# Fitting a helical minibinder to the loops of FprA

This site on type A flavoprotein FprA from Syntrophoarchaeum poses a mixed chemical problem. It is built mostly from loops, which present flexible arginines, small polar groups and a tryptophan ring. A binder has to cover that surface while compensating for the water it strips away.

Target sequence: MTKVLVVYYSRTKNTERMAEAIAEGVESAGSEAILKSVYSVNNDDVLAADAIIAGTPTQNKRVPSKMMSFINGLNDLELDGKLGASFGSYGWSGEAVGILNSELEKIGIKLAGKGLRIKRTPKDKDLDRCRELGRTVVEAAS

Starting minibinder, 71 residues: SEELRNHQIDLANTEQQHRSFLAHMEEMRRIYARGGGGSEEEQEKMRDDAEFAAELERDIADYRRLIRELQ

This is the structural model for those sequences.
Amino acid sequence: MTKVLVVYYSRTKNTERMAEAIAEGVESAGSEAILKSVYSVNNDDVLAADAIIAGTPTQNKRVPSKMMSFINGLNDLELDGKLGASFGSYGWSGEAVGILNSELEKIGIKLAGKGLRIKRTPKDKDLDRCRELGRTVVEAAS
Amino acid sequence: SEELRNHQIDLANTEQQHRSFLAHMEEMRRIYARGGGGSEEEQEKMRDDAEFAAELERDIADYRRLIRELQ
């Protein structure tokens, strides 16, 4: 059974809502979604996953420190060949998704697309796009 | 601690973003005023921007609280 880890950092509910909708999309495509905050994720979650979808808001053109620490820690793991994607909300500029994409590729993770950025509070149509991202990752991992 | 250092870094970044965003909001007010000001679209954008500025203020307060709790 395909397992997809959805891991996120969120200070408001915006990125968390996106992560929840992505997990819904993964499950709707028939795969298992493991939904974790960066504060609760561990190496076994990462190693067991066929795909890793990482999400974060943008903080002053940067990735928040806790998410960056998680990403840096992935260098200690054998992850070549896993599929990945990035997502996040932003309020002004949304650079963090592109940064996550670059970091995941450096680790050897193959990206399933450009990632998903939503400005400010996600609306219903934005959450549908999150569900579609989840489905797309499952299809690419199969 | 690494957690304290991370919160300090994130606070500094959020404070910088807040300062820069307030300057952006003031510039947009001046631009809208030169164009006659007050279109419904312009007013909505100003309200959305004010909401984001308020979000940054809450984040700053939260980071300051977390730092105090770790010291």

None of these binders was made or assayed; structures and binding outcomes alike were computed.

In the starting model, D10 on the binder's first helix hydrogen-bonded to the side chain and backbone of target S65. Binder Q17 bonded to the backbone of target N60, and binder S20, F21 and H24 gathered around target W92. On the second helix, F52 lay against target G91 and R120, while Y63 hydrogen-bonded to target Y9 and Q59. Salt bridges joined binder D49 to target R120, and binder D59 and D62 to target R11. All substitutions below were in the binder.

## H7D, F21M and F52Y

The candidate carrying H7D, F21M and F52Y was predicted to underperform the parent sequence, here the starting design. Binder position 7 still only grazed target Y39, M21 stayed on target W92, and Y52 stayed on target G91 and R120. Peripheral contacts were both gained and lost, leaving no clear explanation, though methionine may have suited the indole less well than a flat ring did.

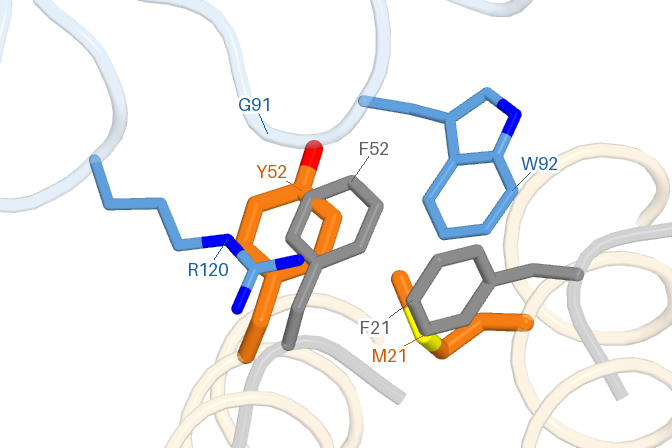
F52Y and F21M beside target G91, W92 and R120, with old side chains gray, new ones orange and target residues blue. These views use one predicted model apiece and draw its polar contacts as dashes; the discussion ignores those that don't recur across predictions.

## D10E, F21H and F52I

With D10E, F21H and F52I, the binder was predicted to bind far less tightly, and no reliable placement emerged. Glutamate's extra methylene may have pushed the carboxylate past target S65, but the phenylalanines facing target W92 and R120 were removed at the same time.

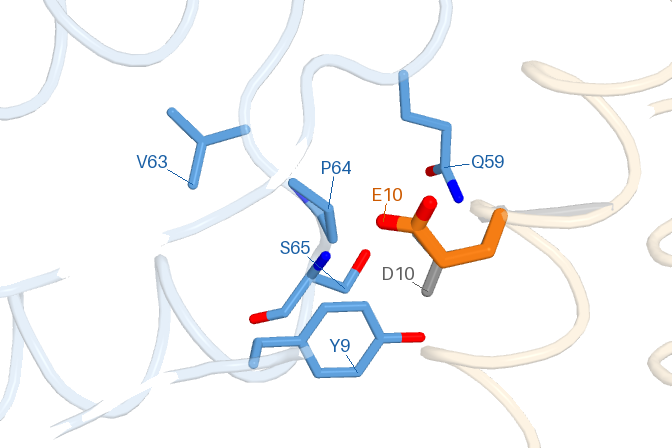
D10E overlaid on the parent pose, near target Q59, P64 and S65.

## D10N, E55D and D59S

With D10N, E55D and D59S in place, predicted binding fell far below that of the parent sequence. The complex was too uncertain to read. The substitutions neutralized the acids facing target S65 and R11 and shortened the one against target T12; an amide may be a poorer partner for that serine than a carboxylate.

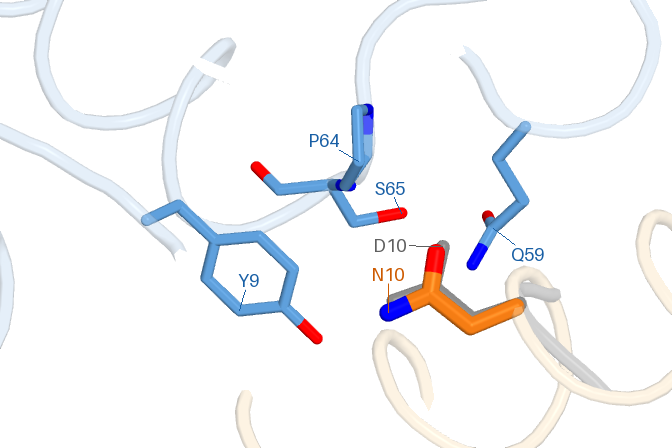
D10N superimposed on the parent pose, with target Y9, Q59, P64 and S65.

## I9V, F21L and F52Q

The set I9V, F21L and F52Q ranked far behind the parent sequence in the predictions, without a dependable pose. Binder I9 had only brushed target S65, so the likelier cost was losing the aromatic faces against target W92, G91 and R120.

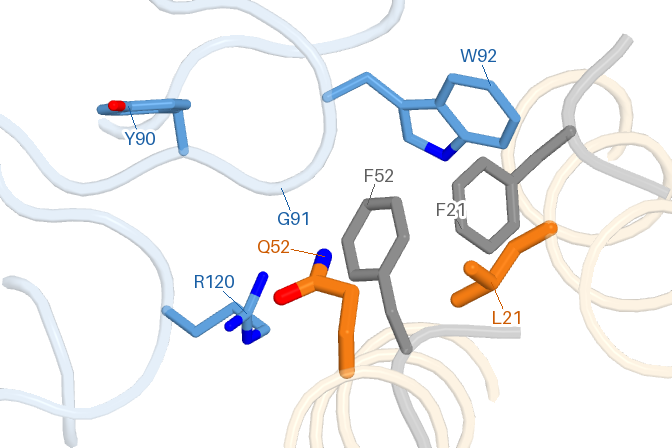
F52Q and F21L with target Y90, G91, W92 and R120.

## D10N and F52E

With D10N and F52E, computed binding was much weaker, and the binder's position was unresolved. An acid near target R120 might look attractive, but it would give up the broad ring that had covered this arginine and target G91. That effect could not be separated from neutralizing binder D10.

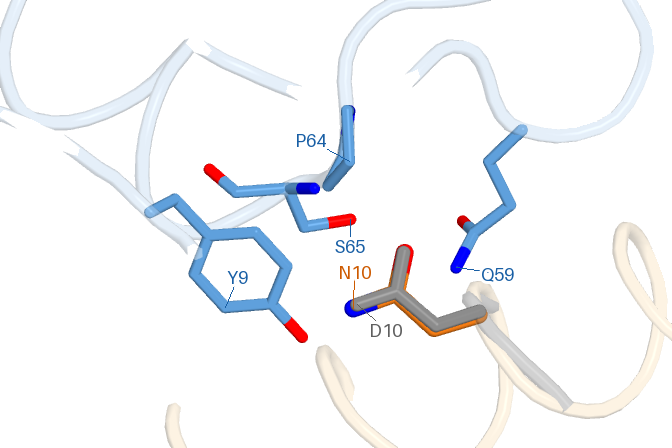
D10N placed on the parent pose beside target P64 and S65.

## E2D, I9P and L66Y

Carrying E2D, I9P and L66Y, the binder was expected to fall well short of the parent sequence. No convincing complex formed, although the original residues had made only glancing contact with target S69, S65 and R11, respectively. Proline may have distorted the helix next to binder D10, or the bulkier tyrosine may have crowded target R11.

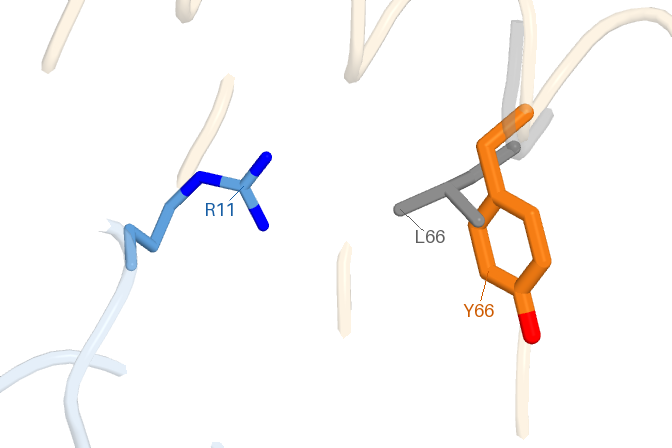
L66Y overlaid on the parent pose next to target R11.

## N6V, H7Y and D62E

The combination N6V, H7Y and D62E was predicted to underperform by a wide margin. Binder V6 still rested on target S65, while Y7 lost the faint touch on target Y39. Binder E62 kept its charge but no longer formed a salt bridge with target R11. Binder D59 also let go of that arginine, although binder D48 gained a bridge to target R120. Pairing with target R11 may therefore depend on side-chain length as well as charge.

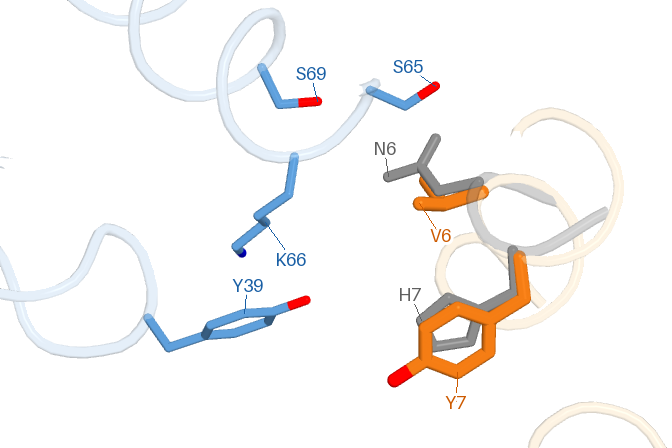
N6V and H7Y with target Y39, S65, K66 and S69.

## F21L, F52Y and D62K

With F21L, F52Y and D62K, modelled binding was far weaker. The binder sat differently: L21 had moved from target W92 to R11, Y52 lay on target Q59, and K62 had no lasting partner. Putting a cation opposite target R11 plausibly helped dislodge the original arrangement.

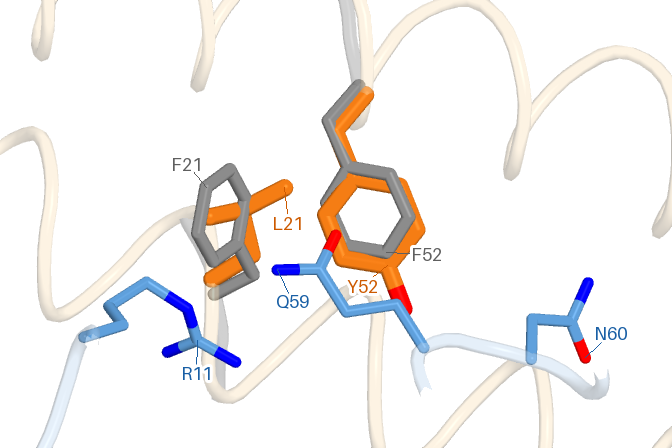
F52Y and F21L near target R11, Q59 and N60, with the parent laid onto the candidate's pose.

## T14V and S20D

With T14V and S20D in place, the binder was predicted to outbind the parent sequence. Binder T14 had scarcely reached target Q59, whereas V14 packed against it, suggesting that a methyl suited this spot better than a hydroxyl. Binder D20 stayed against target W92, as the serine had, and either substitution could have supplied the gain.

Meanwhile, binder Q16 lost its hydrogen bond to target N60, D10 its packing on target Q59, and D59 its bridge to target R11, which now had the like-charged binder R65 nearby. Both substitutions were carried forward into the new parent sequence.

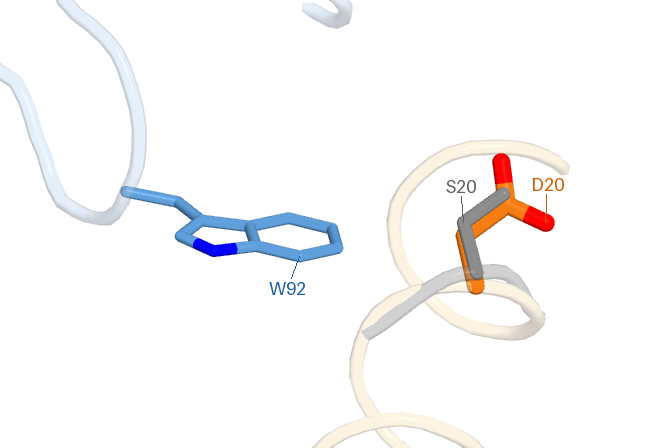
S20D beside target W92.

## N6F, Q17E and D48E

The candidate with N6F, Q17E and D48E roughly matched the parent sequence in predicted binding and was not adopted. Binder F6 extended its reach from target S65 to K66 and S69, with no evident net benefit. Binder E17 kept the bond to the backbone of target N60. Position 48 held target R120 through the binder's own backbone, which probably made its side chain less important.

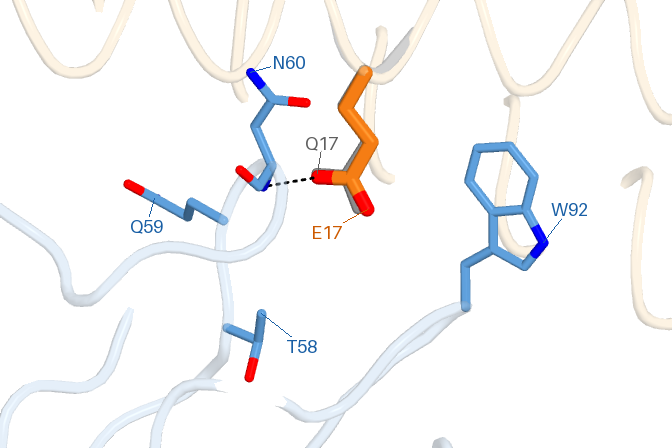
Q17E with target T58, Q59, N60 and W92.

## N6A and H7F

With N6A and H7F, the binder was expected to bind about as tightly, and the parent sequence stood. Binder A6 retained little contact with target S65, and F7, like the histidine, merely skimmed target Y39. Binder D59 regained its bridge to target R11 as binder R65 moved off. Positions 6 and 7 looked like a tolerant rim.

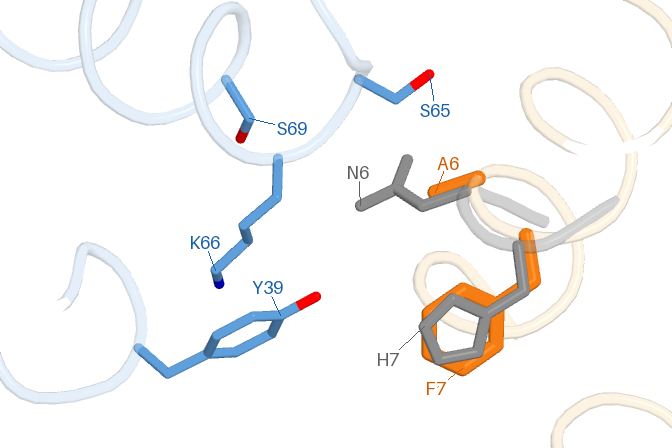
N6A and H7F near target Y39, S65, K66 and S69.

## F52A, E55I and D62R

Once F52A, E55I and D62R were introduced, predicted binding dropped far below the parent's. The binder shifted: A52 and I55 left target G91, R120 and T12 for tenuous contacts around target Q59, and the new arginine found no steady partner. First-helix packing on target S65 and Q59 was lost too. Removing a ring while reversing a charge probably unseated the second helix.

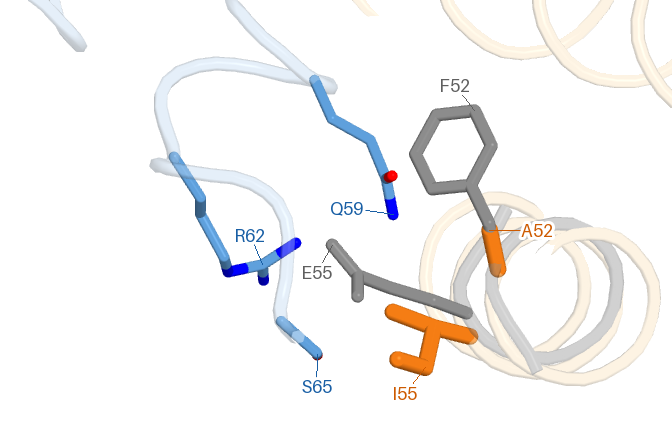
F52A and E55I near target Q59, R62 and S65, with the parent superimposed on the candidate's pose.

## E55I, D59P and D62H

The set E55I, D59P and D62H was computed to trail the parent sequence badly and gave no trustworthy pose. It removed the acidic stripe facing target R11 and T12 and put proline within a helix, either of which could have been enough.

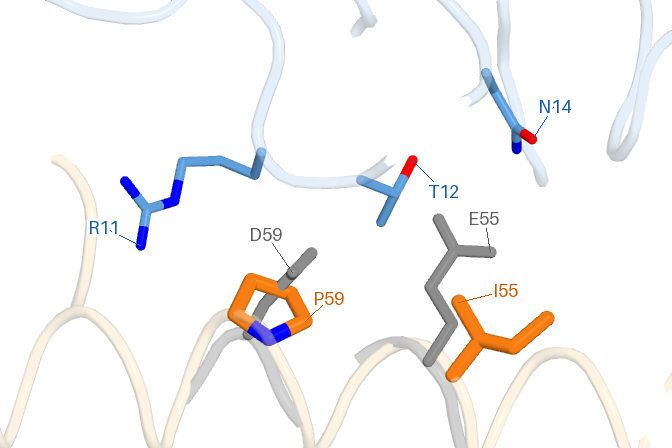
E55I and D59P overlaid on the parent pose, with target R11, T12 and N14.

## I31E, D48E and D59I

With I31E, D48E and D59I, the binder was predicted to bind more tightly. In the parent, binder D59 had hardly touched target R11 and T12. Isoleucine packed against that threonine, plausibly offering its methyl group a nonpolar neighbor. Binder D10 also gained packing on target P64, and Y63 on target Q59.

Binder position 31 still made no stable target contact, and E48 kept its backbone bond to target R120. D59I was thus the likeliest contributor, though it was not isolated. All three substitutions were carried forward.

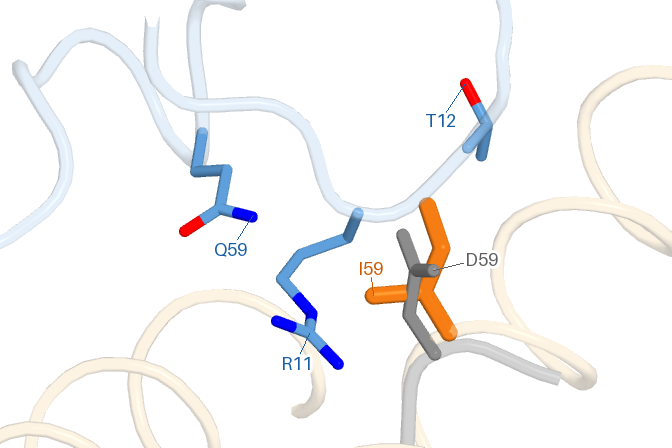
D59I beside target R11, T12 and Q59.

## D10P, F21A and E48D

With D10P, F21A and E48D in place, the binder fared far worse than the parent sequence in the prediction and could not be placed with confidence. Proline could not reproduce the aspartate's bonds to target S65, and alanine offered little to target W92. Both seemed likelier causes than restoring the original aspartate at binder position 48.

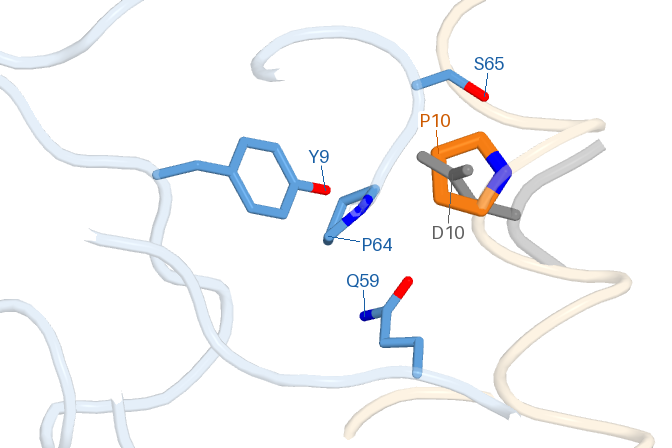
D10P laid onto the parent pose near target Y9, Q59, P64 and S65.

## E48N and E55D

The pair E48N and E55D came out about level with the parent sequence in predicted binding and was not retained. Binder N48 preserved the backbone bond to target R120 without a charge. The shorter D55 lost touch with target T12, suggesting that this contact contributed little here.

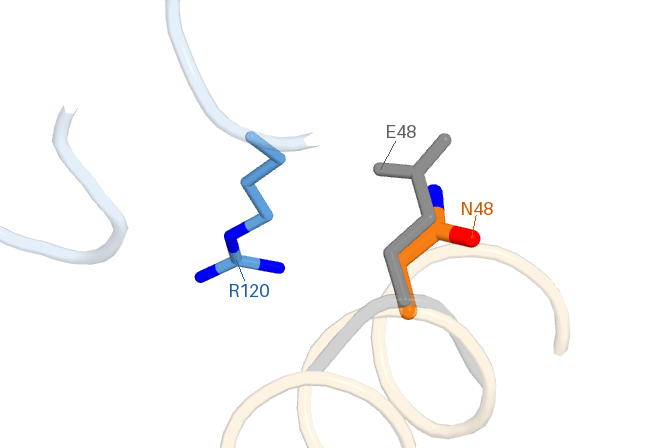
E48N beside target R120.

## What the predictions favor

The best design combined T14V, S20D, I31E, D48E and D59I. It was predicted to bind far better than the start, with a confidently modelled interface.

Final sequence: SEELRNHQIDLANVEQQHRDFLAHMEEMRREYARGGGGSEEEQEKMREDAEFAAELERIIADYRRLIRELQ

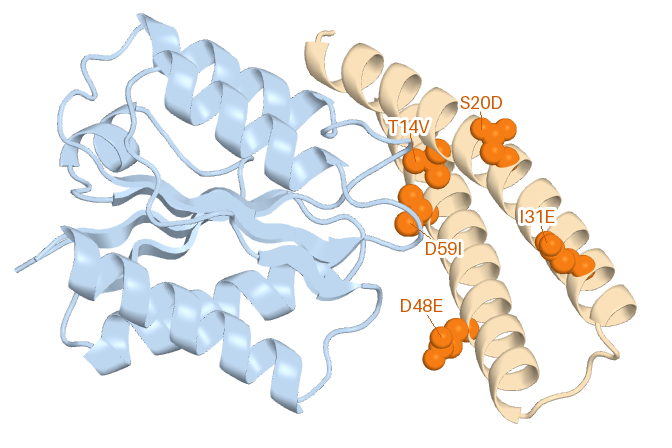
The final complex, with the target pale blue, the binder pale orange and side chains that differ from the start as orange spheres.

On the binder's first helix, the predictions favor a short carboxylate at position 10 for target S65, valine at 14 against target Q59, and phenylalanine at 21, flanked by D20 and H24, against target W92. Glutamine or glutamate at 17 can reach the backbone of target N60.

On the second helix, they favor phenylalanine at 52 over target G91 and R120, a branched nonpolar residue at 59 against target T12, and aspartate at 62 for target R11. Binder D49 and Y63 retained their polar contacts in the final design but were never varied. Positions 6, 7 and 48 appear more permissive.

The predictions argue against prolines within the helices, cations at binder position 62, and replacing binder D10, F21, F52 or D62, even with close relatives. Because every candidate carried several substitutions, these preferences remain inferences from recurring patterns.